# Design review: an antibody Fv against an HMA domain

The binder covered a surface formed by two helices and their neighboring loops and strand, with a pair of arginines in the middle, acidic residues to the sides and a phenylalanine in a glycine-flanked patch. This surface belonged to an HMA domain-containing protein from Pseudomonadota.

Target sequence: MSHIQLTVEGMTCTGCSNRLKRVLEGEDGVQSADVVLETKQVSVDFDSAVIDRAAIETAIADAGFSVAAG

Starting design: VH: QVQLVQSGAEVKKPGSSVKVSCKASGGTYRRLYISWVRQAPGQGLEYLGWIIISSGRTKYNEKFKGRVTITADKSTSTAYMELSSLRSEDTAVYYCARPPGGYRASDLIAYWGQGTMVTVSS VL: DVVMTQSPLSLPVTLGQPASISCRSSQSLLGFGRYTFLYWFQQRPGQSPRRLIYKVSNRDSGVPDRFSGSGSGTDFTLKISRVEAEDVGVYYCMQDFHDPPTFGQGTKLEIK

Modelled complex:
């Protein structure tokens, strides 16, 4: 089980952050996602045999958000 | 292509509970979101919550605070919505809905079941 | 919750004439990604809702090209270029950018 932490832009309220959690936890291979609106931090636990960081970032972008560089 | 088939109409008394089923058939999606939406007679549409059938993970509309319970039976690909402490204003058609392809969480409400009429009267 | 306000609520139209339905959200649906999560549904009398338009302007499979969607931010429009008898029903907009998803009140389209 692998773990990443990302800074995500575009979350303007609890409704947005709740939706991002829904989208990520709906991805095959994602075990859990923790979204902290105040710090813009998104932590994802995932099975690297099924999904990778690039696919997680694509899911975030397709959900209407932006992964910050760094 | 997955079809959603819901249980039949129900007539219930105030204070009781109702459990509506939504069976996903005709497809083999690994993950399937099922959303629940209701429509009171002559009224608009109201979101209740969703479940992922494979994991049992749910999200509820806070408006229904503890009255709605959404569950699933993975072995039969069936989602259930139970509404408790029924009132006459809960009289509505209850729909389940799914995304295209089953796993597109960004498009949760795309294809709808046939609806289940729940009538609450004394 | 984000309030979706439709206008008009009742829309009598002569066959063959255009129709236009407005949907306004109480919060912007504009995100940083390439999609806006605004949808249109049609509910014919006695039937379940059917999705017509997804992500503002994309027609679902089998939806006639006389249906089009447009808009951004808070203001969105569904247009029917030439109304046909089969278009009778109630049209709903829905947003799914802010949790929970929320629907407009509906616009009842009728042939006069």
């Amino acid at each position: 089980m692998s773990h990443i932490q990302l800074t995500v832009e575009g979350m303007t309220c609890t409704g947005c952050s709740n939706r991002l959690k829904r989208v990520l936890e709906g991805e095959d291979g994602v075990q859990s996602a923790d979204v902290v609106l105040e710090t813009k931090q998104v932590s994802v636990d995932f099975d690297s045999a099924v999904i990778d960081r690039a696919a997680i970032e694509t899911a975030i972008a397709d959900a209407g958000f932006s992964v910050a560089a760094g | 292509q997955v079809q959603l088939v819901q249980s039949g109409a129900e007539v219930k008394k105030p204070g009781s509970s109702v459990k509506v089923s939504c069976k996903a058939s005709g497809g083999t999606y690994r993950r399937l979101y099922i959303s629940w939406v209701r429509q009171a007679p002559g009224q608009g549409l109201e979101y209740l919550g969703w479940i992922i059938i494979s994991s049992g993970r749910t999200k509820y509309n806070e408006k229904f605070k503890g009255r709605v319970t959404i569950t699933a039976d993975k072995s039969t690909s069936t989602a259930y919505m139970e509404l408790s402490s029924l009132r006459s204003e809960d009289t509505a058609v209850y729909y389940c809905a799914r995304p295209p392809g089953g796993y597109r969480a960004s498009d949760l409400i795309a294809y709808w079941g046939q609806g289940t009429m729940v009538t609450v009267s004394s | 919750d984000v309030v979706m306000t439709q206008s008009p609520l009742s829309l009598p139209v002569t066959l063959g004439q255009p129709a236009s339905i407005s949907c306004r959200s109480s919060q912007s649906l504009l995100g940083f990604g390439r999609y806006t999560f605004l949808y249109w549904f049609q509910q014919r009398p006695g039937q379940s809702p059917r999705r017509l338009i997804y992500k503002v302007s994309n027609r679902d499979s089998g939806v006639p090209d006389r249906f089009s969607g447009s808009g951004s931010g808070t203001d969105f429009t569904l247009k029917i270029s030439r109304v046909e008898a089969e278009d009778v029903g109630v049209y709903y907009c829905m947003q799914d950018f802010h949790d929970p998803p929320t629907f407009g009140q509906g616009t009842k389209l009728e042939i006069k």

All structures and binding changes here were predicted by computer, not measured in the lab. Binder residues carry H: for the heavy chain or L: for the light chain, and target residues have no prefix. Numbering is sequential along each chain rather than following an antibody scheme.

At the start, the heavy chain mainly faced R22 through Q31, while the light chain covered E9, G10, G15 through R22, and D62 through S66. In each step, a script edited the incumbent, meaning the best design so far.

## The heavy-chain rim and CDR-L1

Step 1 combined H:Y33->Q and H:R57->K. The tyrosine had rested on R22 and hydrogen-bonded to its backbone, while the arginine had formed a salt bridge with E25 and a hydrogen bond to the Q31 backbone. The pair was predicted to destabilize the complex greatly and was dropped. The variant could not be placed reliably on the target, and neither edit could be singled out.

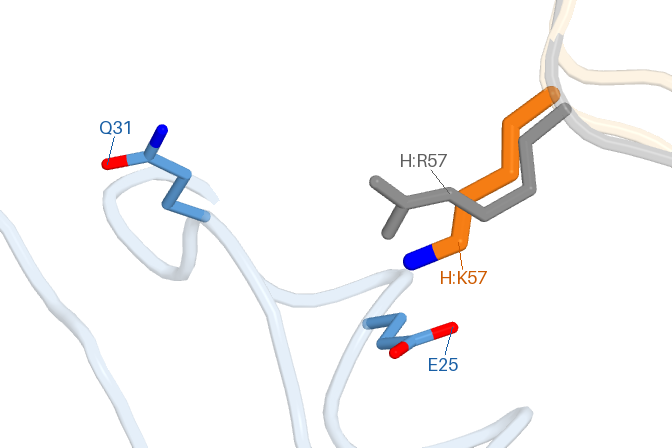
H:R57->K near E25 and Q31, overlaid on the earlier pose, with the old side chain gray, the new one orange and target residues blue. Only one of the repeated predictions is pictured each time, with dashes for its possible hydrogen bonds; some don't hold up in repeat predictions, and the text doesn't count them.

Step 2 made H:R31->K and L:G33->Y. The arginine had lain against G26 and bonded to its backbone, and the glycine had shared a backbone hydrogen bond with G64. Predicted affinity increased, and this variant became the incumbent. H:K31 stayed against G26 and bonded to the backbones of E25 and V30, while L:Y33 met A61 and S66, hydrogen-bonding to the latter. Either set of new contacts could have supplied the gain.

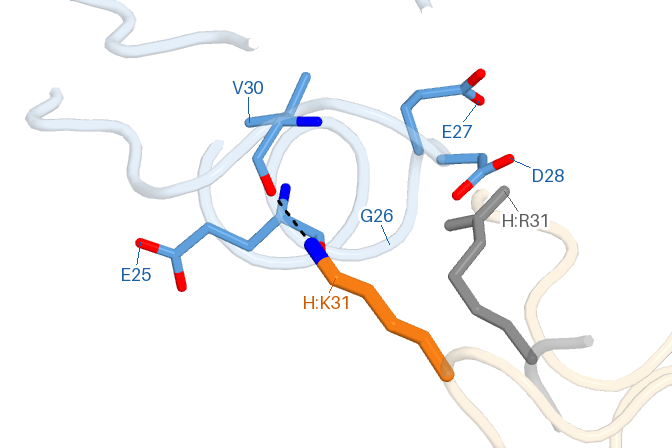
H:R31->K beside E25, G26 and V30.

Step 3 tried L:G31->L, at a CDR-L1 glycine that had only grazed G64. The edit was expected to hurt badly and was not kept. No dependable pose emerged, but the loop may have needed glycine's small size or backbone freedom there.

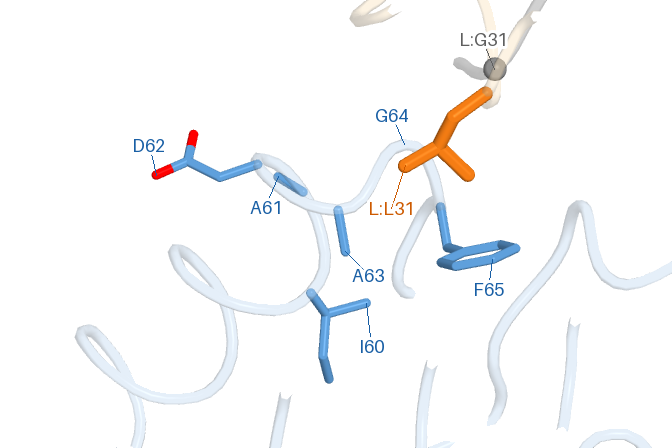
L:G31->L near A63, G64 and F65, overlaid on the earlier pose.

## Rings along the first helix and the F65 loop

Step 4 introduced L:F97->I in CDR-L3, where the ring had contacted C16 and F65. Predicted affinity decreased sharply, so the incumbent stood. The isoleucine touched G15 and C16 but not F65. Elsewhere, L:F32 lost its backbone bond to G64, L:Y33 left A61, and CDR-H3 contacts rearranged. A shorter, branched side chain apparently could not replace the ring against F65.

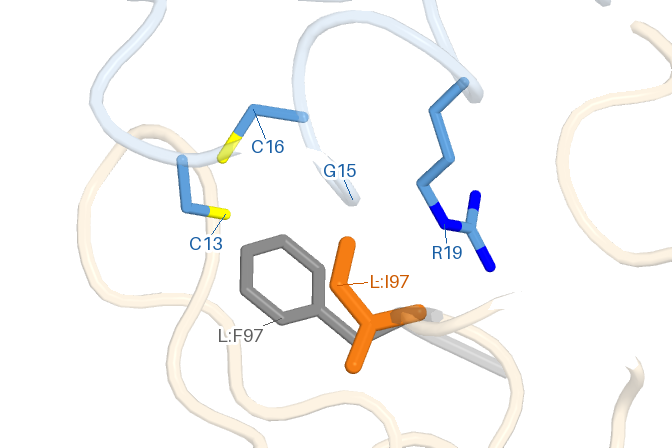
L:F97->I among C13, G15, C16 and R19, with the old binder overlaid on the new pose.

Step 5 tested H:Y33->I in CDR-H1. The tyrosine had leaned on R22 and G26 and bonded to the R22 backbone. This edit was predicted to boost binding and was carried forward. The isoleucine merely brushed G26, while H:S106 gained contact with A63. Removing the ring may have let CDR-H3 settle closer, since the isoleucine's own contacts did not explain the gain.

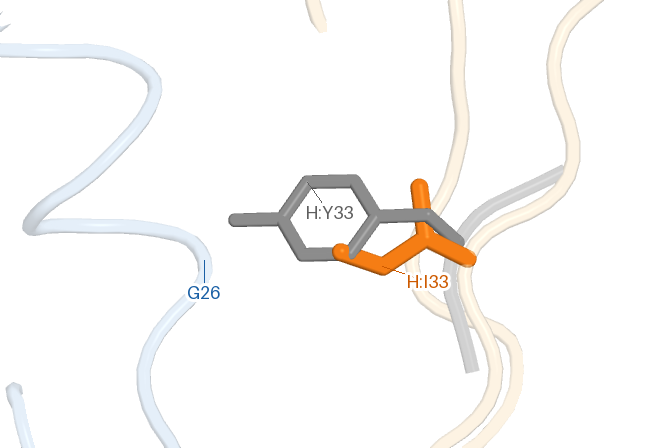
H:Y33->I beside G26, with the old binder overlaid on the new pose.

Step 6 made L:H98->Y, replacing a CDR-L3 histidine that had rested on G15. It was expected to hurt, and the histidine stayed. The tyrosine reached C13, G15 and C16, but H:A105 lost its backbone bond to R22. The larger ring perhaps gained local contact at the expense of the overall fit.

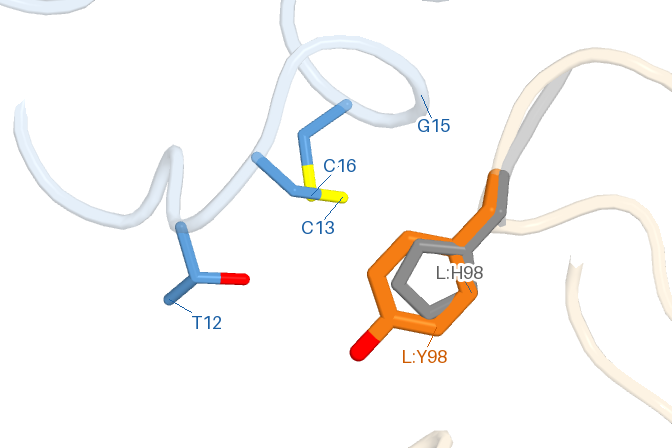
L:H98->Y next to T12, C13, G15 and C16.

Step 7 paired H:S106->F with L:F97->E. The CDR-H3 serine had touched V23 and A63 and bonded to R19 through its backbone, and the phenylalanine had met C16 and F65. A large decrease in predicted affinity ruled the pair out, and its placement was too uncertain to read contacts from. A charge in the nonpolar site beside F65 was a plausible cause, though bulk at H:106 could also have contributed.

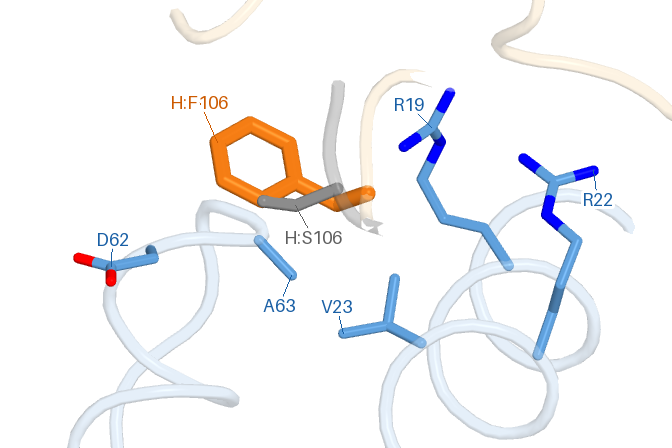
H:S106->F amid R19, R22, V23, D62 and A63.

Step 8 applied L:F32->S to a residue that had spanned E9, G10, F65 and S66 and shared a backbone bond with G64. The edit was predicted to diminish binding and was set aside. Serine barely reached G64 and F65. Neighboring L:Y33 took over the G64 bond and touched F65, which seemingly did not make up for the missing ring.

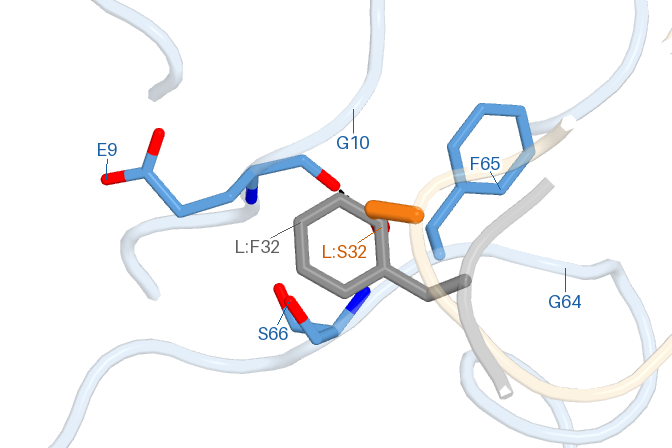
L:F32->S facing E9, G10, G64, F65 and S66.

## E25 and the central arginines

Step 9 made H:R57->K alone. In the incumbent, this CDR-H2 arginine had bonded to the Q31 backbone and lain against E25 without a salt bridge. The edit was predicted to stabilize the complex and gave a new incumbent. Lysine kept both contacts and added a salt bridge to E25, while H:K31 gained a backbone bond to D28 and H:S106 left A63. The shorter side chain probably placed its charge better. In hindsight, H:Y33->Q became the likelier culprit in step 1, although the background differed.

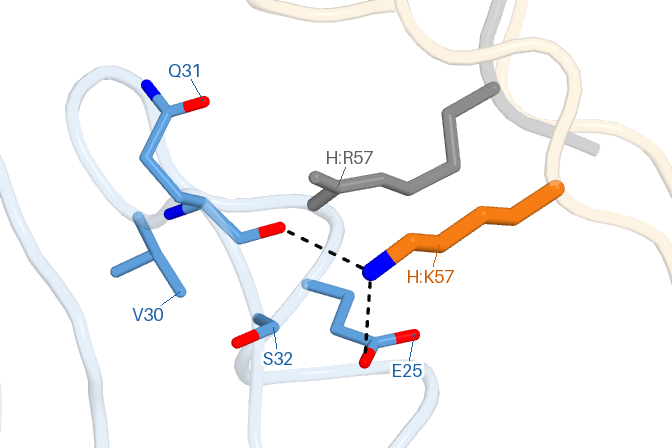
H:R57->K alongside E25, V30, Q31 and S32.

Step 10 brought together L:F37->W and L:D96->K. The phenylalanine had covered R19, A63 and G64, and the aspartate had made a salt bridge with R22 and a backbone bond to R19. The combination was predicted to diminish binding severely and was discarded. Without a trustworthy pose, the cause stayed open: lysine could have repelled the arginines, and tryptophan could have crowded its site.

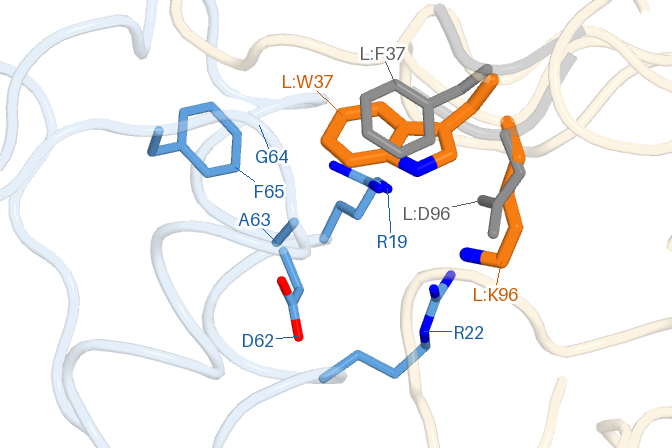
L:F37->W and L:D96->K near R19, R22, A63 and G64, overlaid on the earlier pose.

Step 11 combined H:K57->R and L:F97->L. The lysine had engaged E25 and Q31, and the ring had sat against F65. Predicted affinity fell steeply, leaving the incumbent in place. Arginine lacked the E25 salt bridge, leucine touched G15 instead of F65, and L:F32 lost its E9 contact and G64 bond. Both edits may have cost something, but the resemblance to step 4 suggested that the L:F97 ring helped keep CDR-L1 seated.

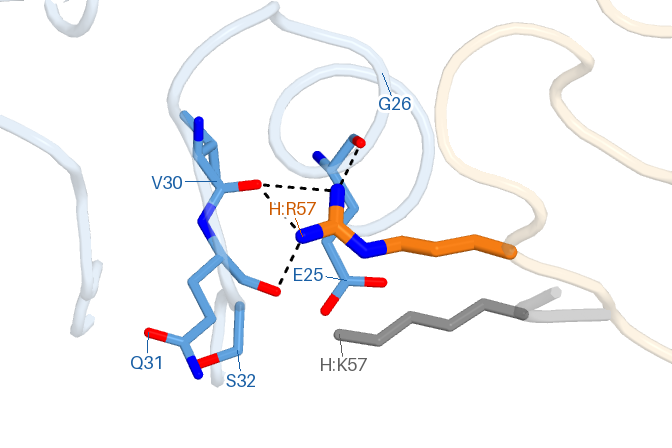
H:K57->R beside E25, Q31 and S32.

## Around D62 and E27

Step 12 tried H:S106->R, where the serine had by then only skimmed R19, R22, V23 and D62. Predicted affinity was essentially unchanged, and the edit was not adopted. Arginine formed salt bridges with E27 and D62 and lay against A59, while H:R30 lost contact with D28. That loss, or the cost of stripping water from the charges, may have offset the new pairings.

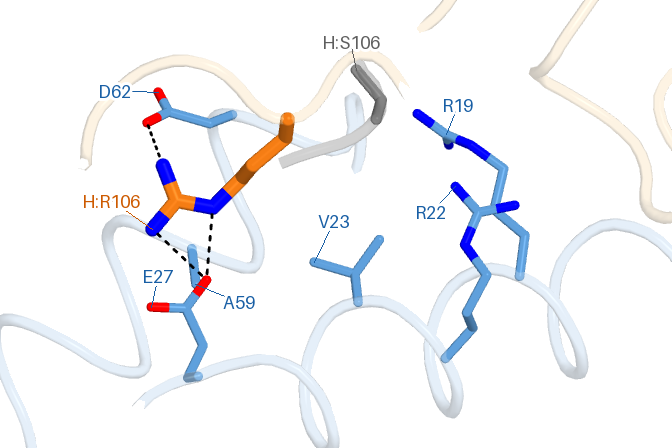
H:S106->R with E27, A59 and D62.

Step 13 made L:F37->Y and L:D99->T. The ring had contacted R19, A63 and G64, while the aspartate had touched G15, N18 and R19 and shared a backbone bond with G15. These edits were expected to hurt greatly, and neither was retained. Most contacts survived, with added bonds from tyrosine to the D62 and G64 backbones and from threonine to the R19 backbone, although L:Y35 left D62. The contacts did not explain so large a drop. Burying a hydroxyl or removing a negative charge near R19 might have been responsible.

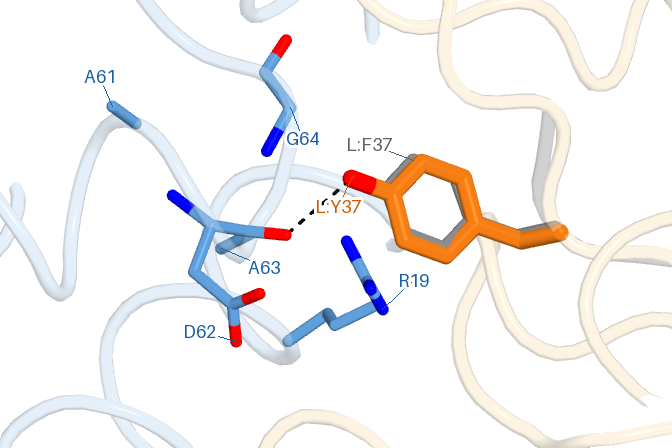
L:F37->Y near R19, D62, A63 and G64.

Step 14 joined H:A105->K with L:G31->L. Both old residues had made only glancing contact, the alanine with V23 and E27 and the glycine with G64. The pair was predicted to destabilize the complex strongly and was rejected. Lysine found no consistent partner and leucine still only grazed G64, but L:F32 lost its hold on G64, F65 and S66. Together with step 3, this suggested that leucine distorted CDR-L1, while the lysine's share remained unknown.

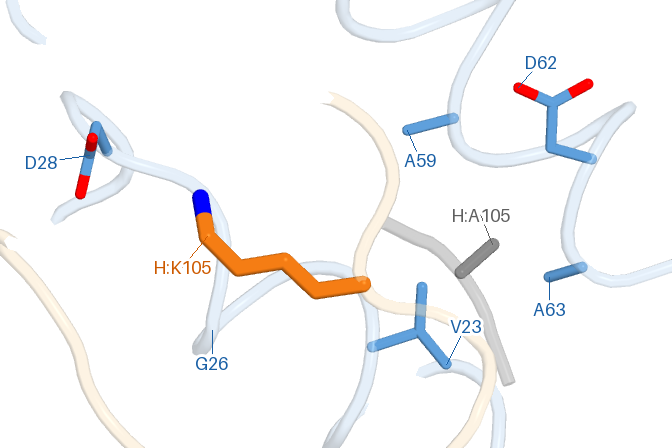
H:A105->K with V23, G26, D28 and D62.

Step 15 coupled H:S106->R to L:Y35->K. The serine had sat loosely near R19, R22, V23 and D62, and the tyrosine had rested on A61 and D62. The pair was expected to help, and the variant became the incumbent. H:R106 again bridged E27 and D62, while L:K35 touched A61, D62 and G64 and formed its own salt bridge with D62. Because the arginine alone had been neutral in step 12, the lysine appeared to make the difference, either by itself or in cooperation with it.

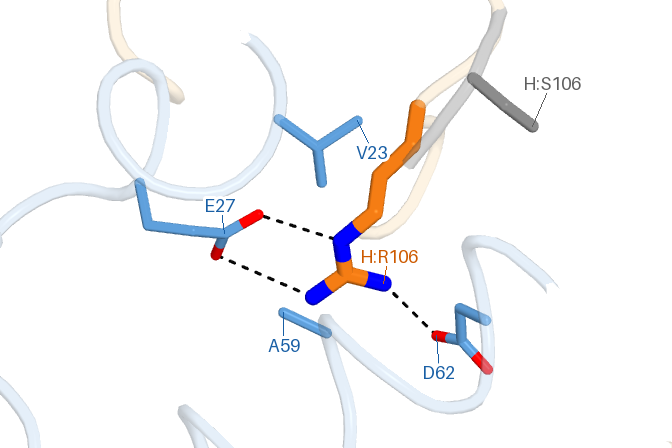
H:S106->R near V23, E27, A59 and D62, with the old binder overlaid on the new pose.

Step 16 made H:I52->L and H:R106->S. The isoleucine had pressed against E25, and the arginine had paired with E27 and D62 and touched A59. Predicted affinity decreased, so the incumbent remained. Leucine scarcely reached E25 and G26, serine contacted A63, and H:R30 lost a salt bridge to E27. Looser packing and lost charge pairing were both plausible causes, and this step did not separate them.

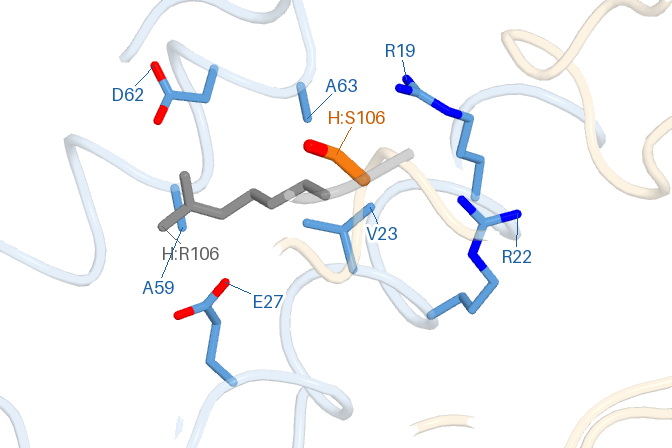
H:R106->S among E27, A59, D62 and A63.

## The interface as a whole

The best design came from step 15, with predicted binding far better than that of the start. It carried H:R31->K, H:Y33->I, H:R57->K, H:S106->R, L:G33->Y and L:Y35->K, and its interface was modelled with confidence.

Final design: VH: QVQLVQSGAEVKKPGSSVKVSCKASGGTYRKLIISWVRQAPGQGLEYLGWIIISSGKTKYNEKFKGRVTITADKSTSTAYMELSSLRSEDTAVYYCARPPGGYRARDLIAYWGQGTMVTVSS VL: DVVMTQSPLSLPVTLGQPASISCRSSQSLLGFYRKTFLYWFQQRPGQSPRRLIYKVSNRDSGVPDRFSGSGSGTDFTLKISRVEAEDVGVYYCMQDFHDPPTFGQGTKLEIK

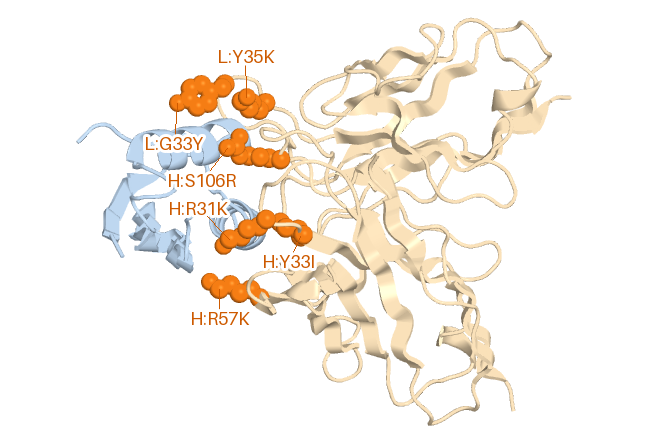
The whole complex, with the target pale blue, the binder pale orange and side chains that differ from the start as orange spheres.

The predictions favored aromatic rings around the target's G64 to S66 loop: phenylalanine at L:32 and L:97, supported by glycine at L:31. Tyrosine at L:33 fitted there too, though it arrived with another edit. Around R19 and R22, the favored design kept acidic L:D96 and L:D99 and nonpolar L:F37, all tested only in paired edits, along with the untested H:W50 and H:L108.

Along the acidic edges, the predictions favored positive side chains: lysine at H:57 for E25, and lysine at L:35 for D62, accompanied by H:R106 between D62 and E27. H:K31 bonded to nearby target backbone, and isoleucine was preferred to tyrosine at H:33.

They disfavored replacing the L:F32 or L:F97 rings, adding bulk at L:31 or L:98 and, less certainly, enlarging L:F37 or removing the CDR-L3 acids. Extra contacts alone were a poor guide, since several variants gained them without any increase in predicted affinity.